# Fitting a minibinder to a DUF559 domain-containing protein

The site on this DUF559 domain-containing protein is a largely helical surface where methionines, leucines and isoleucines lie among charged and polar side chains. The chemical problem is to cover the greasy parts without crowding them or stranding a charge away from water.

Target sequence: MNESNESIYDKMTNAEREVAELLKEMGIKWRYEHPVFVWDENKRPRVWAPDFLLVHFGIYIEVCGSKNFNYEYRRKIFDYNGYRVIFLHLYKEPNKWKNHFMDYLRLFINCRCRKLDEVLLKKK

Starting binder, 70 residues: SKEEKLEELFEELMKKYGLIDVDIESIEDEEELLKALKAFIEIMNFADDNGFTEEEVVEAYLKAVERVQQ

The predicted pose of the binder on its target:
Amino acid sequence: MNESNESIYDKMTNAEREVAELLKEMGIKWRYEHPVFVWDENKRPRVWAPDFLLVHFGIYIEVCGSKNFNYEYRRKIFDYNGYRVIFLHLYKEPNKWKNHFMDYLRLFINCRCRKLDEVLLKKK
Amino acid sequence: SKEEKLEELFEELMKKYGLIDVDIESIEDEEELLKALKAFIEIMNFADDNGFTEEEVVEAYLKAVERVQQ
Repeated sequence: MNESNESIYDKMTNAEREVAELLKEMGIKWRYEHPVFVWDENKRPRVWAPDFLLVHFGIYIEVCGSKNFNYEYRRKIFDYNGYRVIFLHLYKEPNKWKNHFMDYLRLFINCRCRKLDEVLLKKK
Repeated sequence: SKEEKLEELFEELMKKYGLIDVDIESIEDEEELLKALKAFIEIMNFADDNGFTEEEVVEAYLKAVERVQQ
């Protein structure tokens, strides 16, 4: 018997599973390890797979599980390529990562509402 | 209409989560922020299931807030 739904969660680290549990609680639709194309600093094409794509937001999540990995380089490359990526530091900031994520989503939603309100008021 | 149903959904979910007259930018309590975010996400899921554009969703939200607040 194949248990494909459980096999996706089995591939996750514990930190990634914690993030997935929050996404499920919030009702956010996501894809795990969704590949994206990037140009690196030397104009070489690369395929990277951020841990989550938040389908309705068009936002990616990198779950930062290593204390020694330099995520600043990855952030720089994602920024250069126009990808919107949230870096969640579950081990460095275990008591703050949820608030950081929720504040990012609040800002995203509020920015969209404010912009459209300005357009609607100008039209009528 | 689908637009009227979307507006009614916004109002119902805001009332359900106790957020009918609160600006999400001003919410400081973590539990209340989570409730507000869940309500918006349910609406975004509904809009996707029914083919609403993002602009239509934001417009319905603004109209729902306007009716509730004044």

All structures and binding changes here are a computational model's predictions, not experimental observations. Each design mutates the template, meaning the best binder so far. Residues belong to the binder unless marked as the target's.

## 1. I27K+L37F

Q: Loop residue I27 makes a backbone hydrogen bond to target R106, and L37 in helix 2 rests on target M26, M102 and L105. Should I worry that I27K+L37F might wreck binding?

A: Yes, binding is predicted to worsen greatly. The model cannot place this binder reliably, so neither contacts nor blame can be assigned.

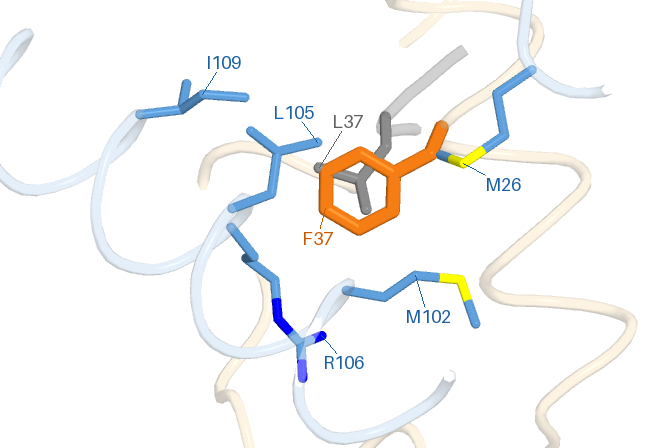
L37F near target M26, M102 and L105, with the old side chain gray, the new one orange and target residues blue. These views use one predicted model apiece and draw its polar contacts as dashes; a bond that most other predictions lack is treated as absent in the text.

## 2. E59Y

Q: E59 in helix 3 touches target L120. Does E59Y make a better or a worse binder?

A: Neither; predicted binding stays comparable. Y59 finds no lasting partner, while D54's future role aside, E54 picks up target L116. The lost contact probably contributes little.

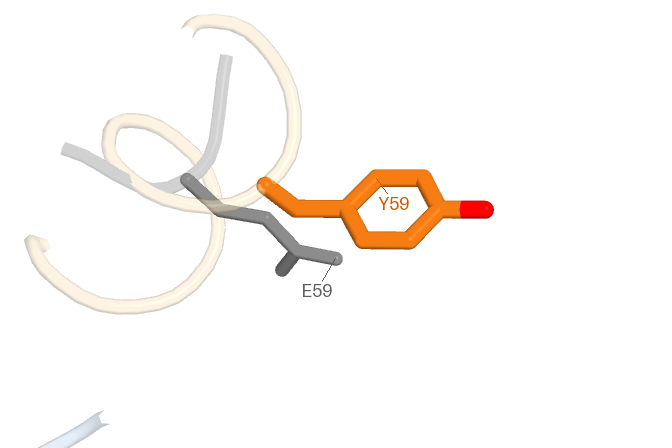
E59Y, with the old binder laid onto the new pose and no target residue close enough to draw.

## 3. I27R

Q: I27 meets target R106 through its backbone. How does I27R compare with the template?

A: It matches the template closely in predicted affinity. R27 only grazes target R106, E25 loses its backbone bond to that arginine, and M44 leaves target F57. These contacts do not explain why binding holds.

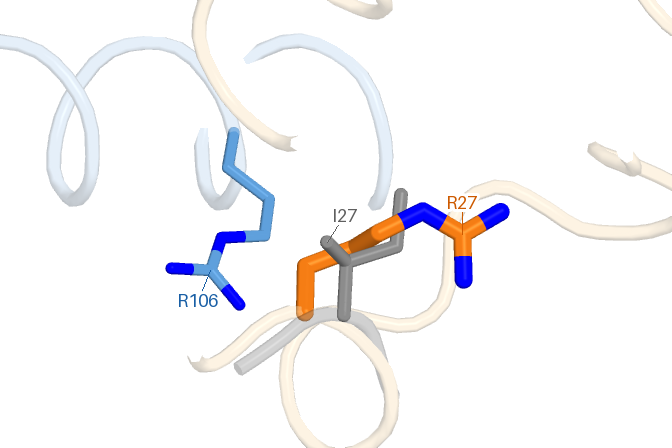
I27R beside target R106.

## 4. D49Q+V58M

Q: D49 in helix 2 forms a salt bridge with target K29, and V58 in helix 3 lies against target C113 and L116. Would D49Q+V58M hurt the grip?

A: No, binding is expected to hold steady. Q49 loses the bridge, M58 merely brushes the valine's partners, and I24 loses its packing against target R106. The bridge may be dispensable, though the mutations could offset each other.

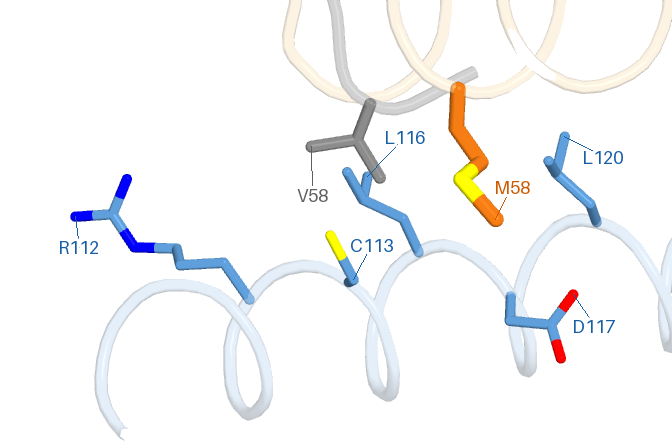
V58M near target C113, L116 and L120.

## 5. L33K

Q: L33 in helix 2 sits against target M102 and R106. Up, down or flat: how does L33K affect binding?

A: Down, by prediction, and the binding pose becomes uncertain. Lysine plausibly sacrifices hydrophobic contact while bringing a positive charge toward the target's arginine.

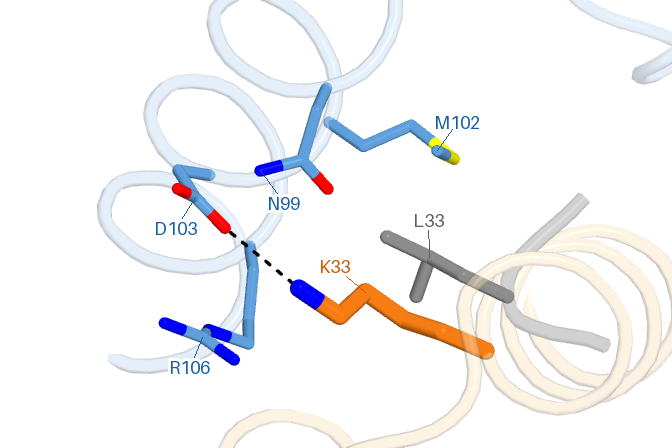
L33K near target M102, D103 and R106.

## 6. E3I+E54D

Q: E3 in helix 1 has no regular partner on the target, while E54 in helix 3 touches and salt-bridges target R112. Should I fear that E3I+E54D will spoil binding?

A: No, the model expects enhanced binding, and this becomes the template. I3 stays off the interface, and D54 trades target R112 for L116. F40, V57 and V58 gain contacts with target C113, L116 and L120, respectively. Helix 3 may sit more snugly, but neither mutation can be credited alone.

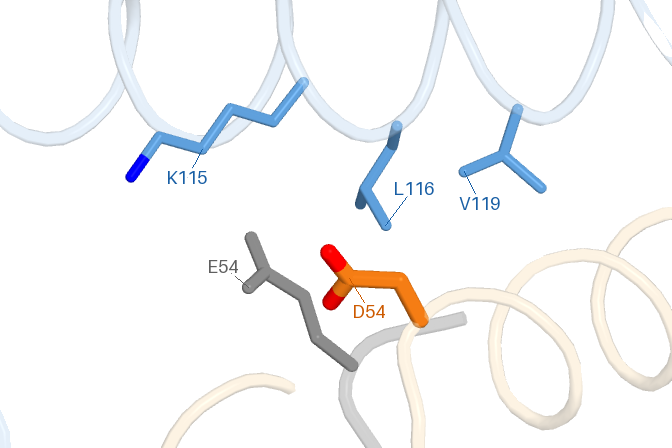
E54D near target K115, L116 and V119, with the old binder laid onto the new pose.

## 7. E25M

Q: Loop residue E25 touches target R106 and N110, hydrogen-bonding to the first through backbone and also to the second. Could you assess whether E25M makes a better or a worse binder?

A: A better binder, as modelled, and the new template. M25 keeps both neighbors and the backbone bond, gives up the bond to target N110, and reaches target L107. Covering that leucine probably outweighs the lost polar interaction.

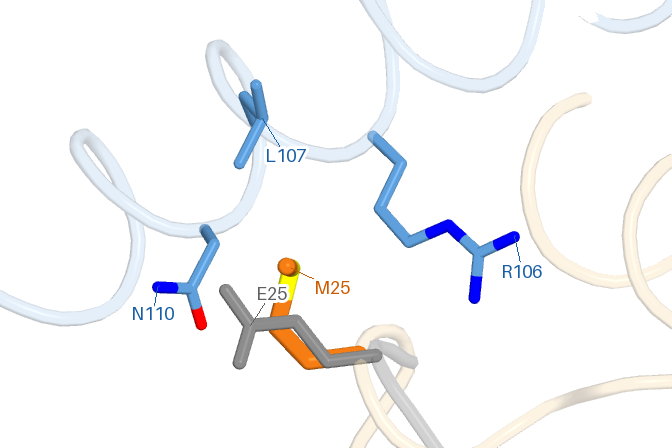
E25M among target R106, L107 and N110.

## 8. L34E

Q: L34 in helix 2 leans on target M26 and M102. How does L34E measure up in affinity?

A: It is predicted to match the template, which stays. E34 retains both methionines but approaches the like-charged target E25, and L37 loses target M102. Meanwhile K38 salt-bridges target E25 and I41 reaches target I109, so gains and losses may cancel.

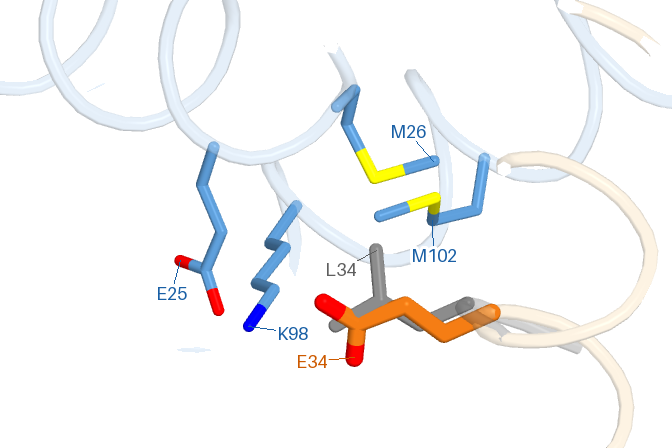
L34E near target E25, M26 and M102.

## 9. L33F+D49N

Q: L33 now contacts target R106, while D49 salt-bridges target K29 and hydrogen-bonds to target H56. Would L33F+D49N hurt the binder's hold?

A: Yes, predicted binding weakens sharply, leaving no trustworthy pose. Since design 4 tolerated losing the charge at 49, the bulky ring at 33 is the likelier cause, though it is not isolated.

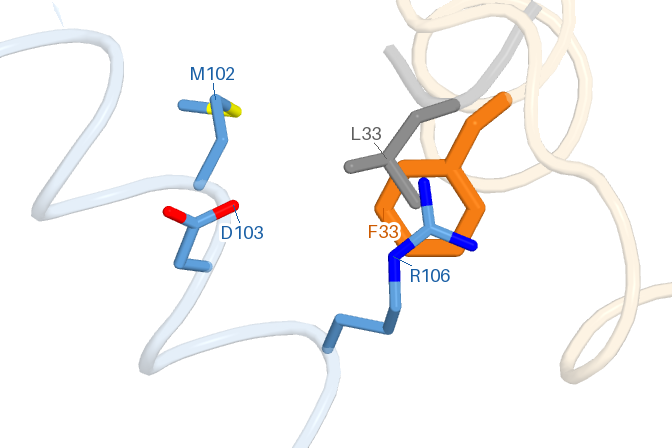
L33F near target M102, D103 and R106.

## 10. M44F

Q: M44 in helix 2 touches target F57 and R112. Does M44F send binding up, down or flat?

A: Up, the model predicts, so M44F joins the template. F44 leaves target F57 and spans target I109, R112, C113 and L116, while D48 loses target H56. The broad, rigid ring appears to cover this largely nonpolar patch better than methionine does.

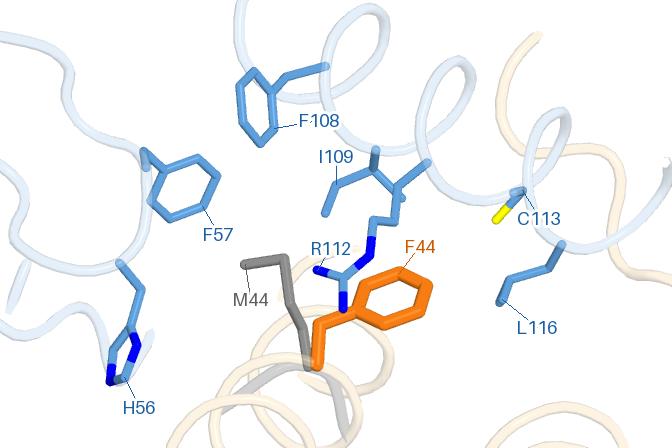
M44F with target F57, I109, R112, C113 and L116.

## 11. Y61G

Q: Y61 in helix 3 makes only glancing contact with target L120. Is there reason to worry about Y61G?

A: Yes, binding is predicted to worsen. G61 has no target partner, and E59 loses its packing against target K123. Glycine's flexibility and the missing ring may loosen the helix.

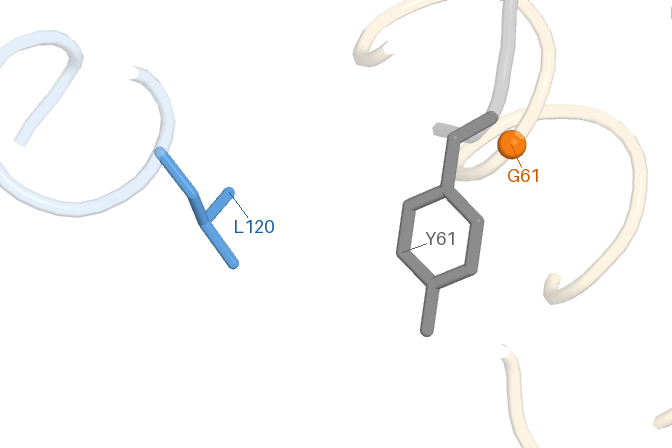
Y61G beside target L120.

## 12. M25E

Q: M25 lies along target R106, L107 and N110, with a backbone bond to the arginine. Does reverting it through M25E give a better or a worse binder?

A: A worse binder, by prediction. Glutamate regains the hydrogen bond to target N110 but loses target L107. This mirrors design 7 and supports the value of nonpolar contact here.

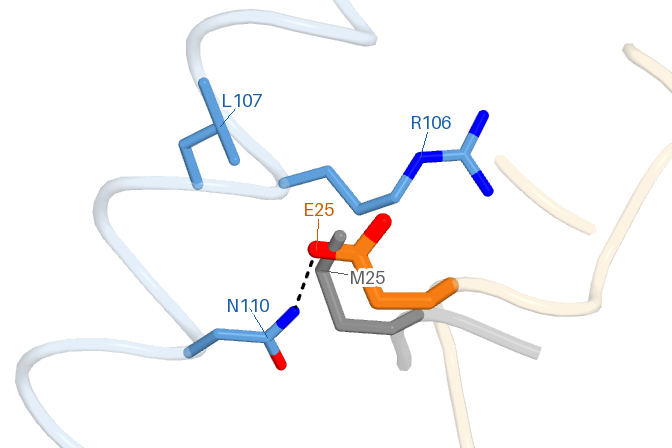
M25E among target R106, L107 and N110.

## 13. F44L

Q: F44 covers target I109, R112, C113 and L116. How does F44L compare with the template?

A: It falls short in computed affinity. L44 keeps target I109 and R112 but misses the other two. L37 swaps target L105 for R106, and D54 gains a salt bridge to target R112. With methionine also trailing phenylalanine, the ring's breadth seems to matter beyond simple greasiness.

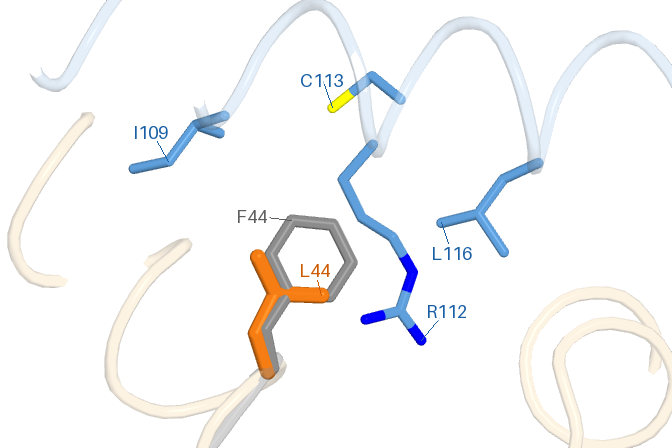
F44L facing target I109, R112, C113 and L116.

## 14. F52L

Q: F52, in the loop before helix 3, has no consistent contact with the target. Would F52L weaken the grip?

A: No, predicted binding holds steady. L52 also stays clear, probably explaining the tolerance. D48 regains target H56, while E59 loses its salt bridge and contact with target K123.

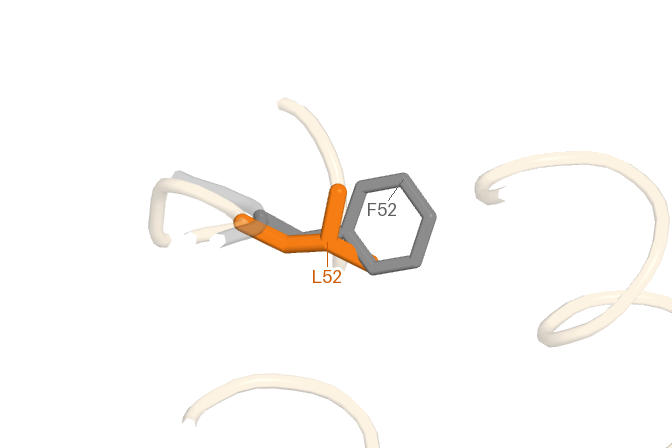
F52L, with no target residue near enough to draw.

## 15. E30V

Q: E30 in helix 2 touches target M102. Up, down or flat for E30V?

A: Flat, according to the model. V30 just skims target N99 and M102, suggesting an edge position that contributes little.

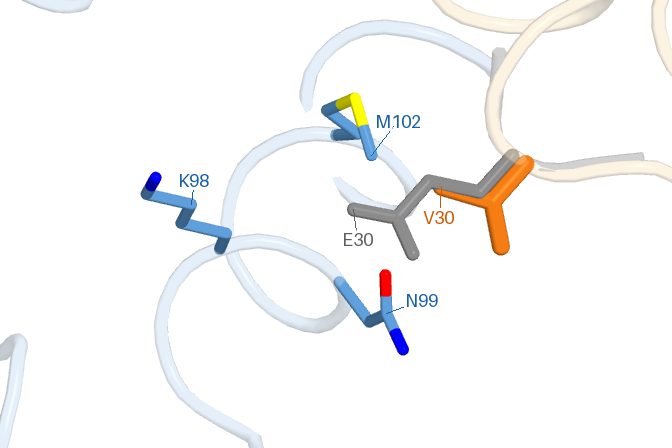
E30V near target K98, N99 and M102.

## 16. L33F+E55N

Q: L33 rests on target R106, and E55 in helix 3 on target V119. Should I worry that L33F+E55N might wreck binding?

A: Yes, binding is predicted to become much weaker. F33 still meets target R106, N55 hydrogen-bonds to target K123, and L37 gains target I109. However, I24 loses its backbone bond to target R106, M25 loses target L107, and E30 loses target M102. The ring may push the loop aside. Both designs containing L33F fare badly, although neither tests it alone.

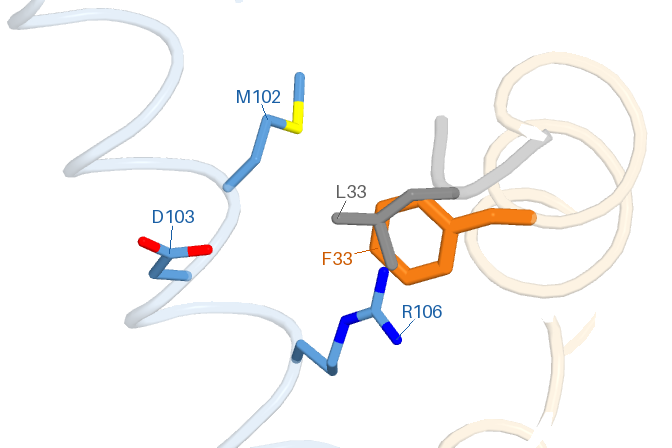
L33F facing target M102, D103 and R106.

## 17. L34E+F40Y

Q: In helix 2, L34 contacts target M26 and M102, and F40 contacts target I109 and C113. Is the L34E+F40Y binder better or worse?

A: Neither; modelled binding stays comparable. Both new residues keep those partners, and E34 again nears target E25, which K38 salt-bridges. E30 and L37 lose target M102, while L37 gains target I109 and D48 gains target H56. Since L34E alone is neutral, the added hydroxyl at 40 seems tolerated.

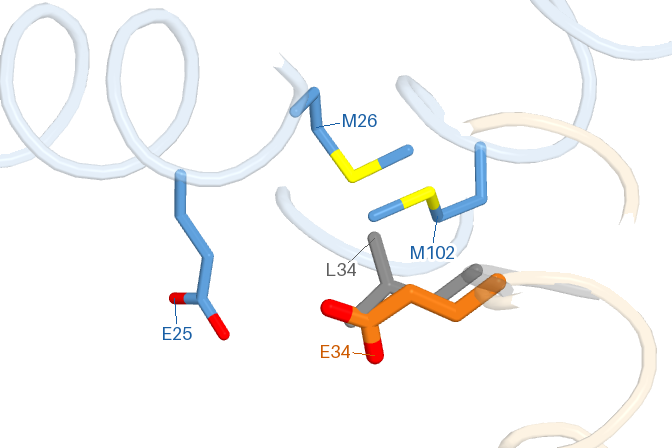
L34E beside target E25, M26 and M102.

## 18. L37F

Q: L37 nestles among target M26, M102 and L105. How does L37F alone compare with the template?

A: It falls short in predicted affinity. F37 keeps those partners and adds target R106 and I109, but M25 loses its backbone bond to target R106, and E30 and L34 lose target M102. The ring probably wedges its neighbors away, which may also have contributed in design 1.

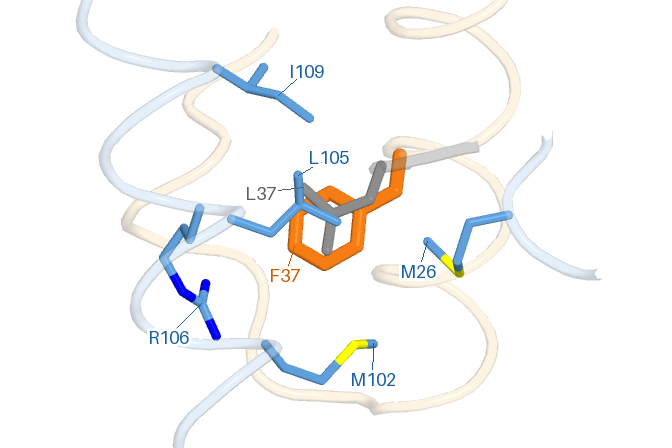
L37F among target M26, M102, L105, R106 and I109.

## What this target wants

The best binder is design 10, carrying E3I+E25M+M44F+E54D. It is predicted to bind far better than the start, with a confidently modelled interface.

Final sequence: SKIEKLEELFEELMKKYGLIDVDIMSIEDEEELLKALKAFIEIFNFADDNGFTDEEVVEAYLKAVERVQQ

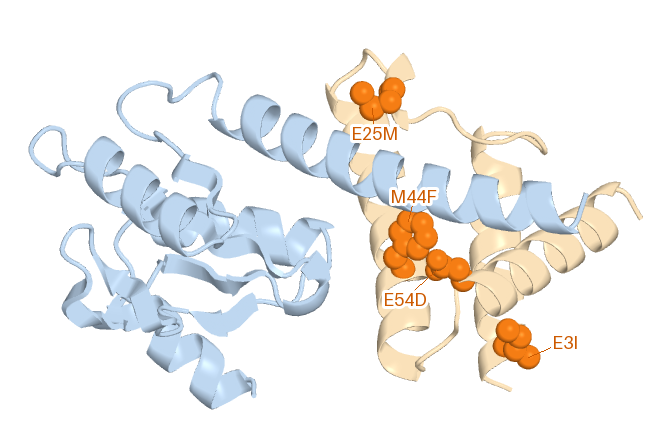
The whole final complex, with the target pale blue, the binder pale orange and side chains that differ from the start as orange spheres.

The predictions favor a hydrophobic face with well-matched side-chain sizes. In the loop, I24, M25 and I27 hold target R106 through backbone hydrogen bonds, and methionine at 25 beats glutamate, apparently by reaching target L107. Helix 2 does best with leucines at 33 and 37, and with phenylalanine at 44 across target I109, R112, C113 and L116. I41 covers target M26, I28 and F57, while V57, V58 and L62 line the stretch from target L116 to L120, though these positions are little tested.

Positions 30, 34, 40, 52 and 59 tolerate the substitutions tried, and salt bridges at 49 and 54 appear dispensable. The predictions argue against lysine and probably phenylalanine at 33, phenylalanine at 37, leucine at 44 and glycine at 61. Extra bulk seems to pay only where it covers more of the target without dislodging its neighbors.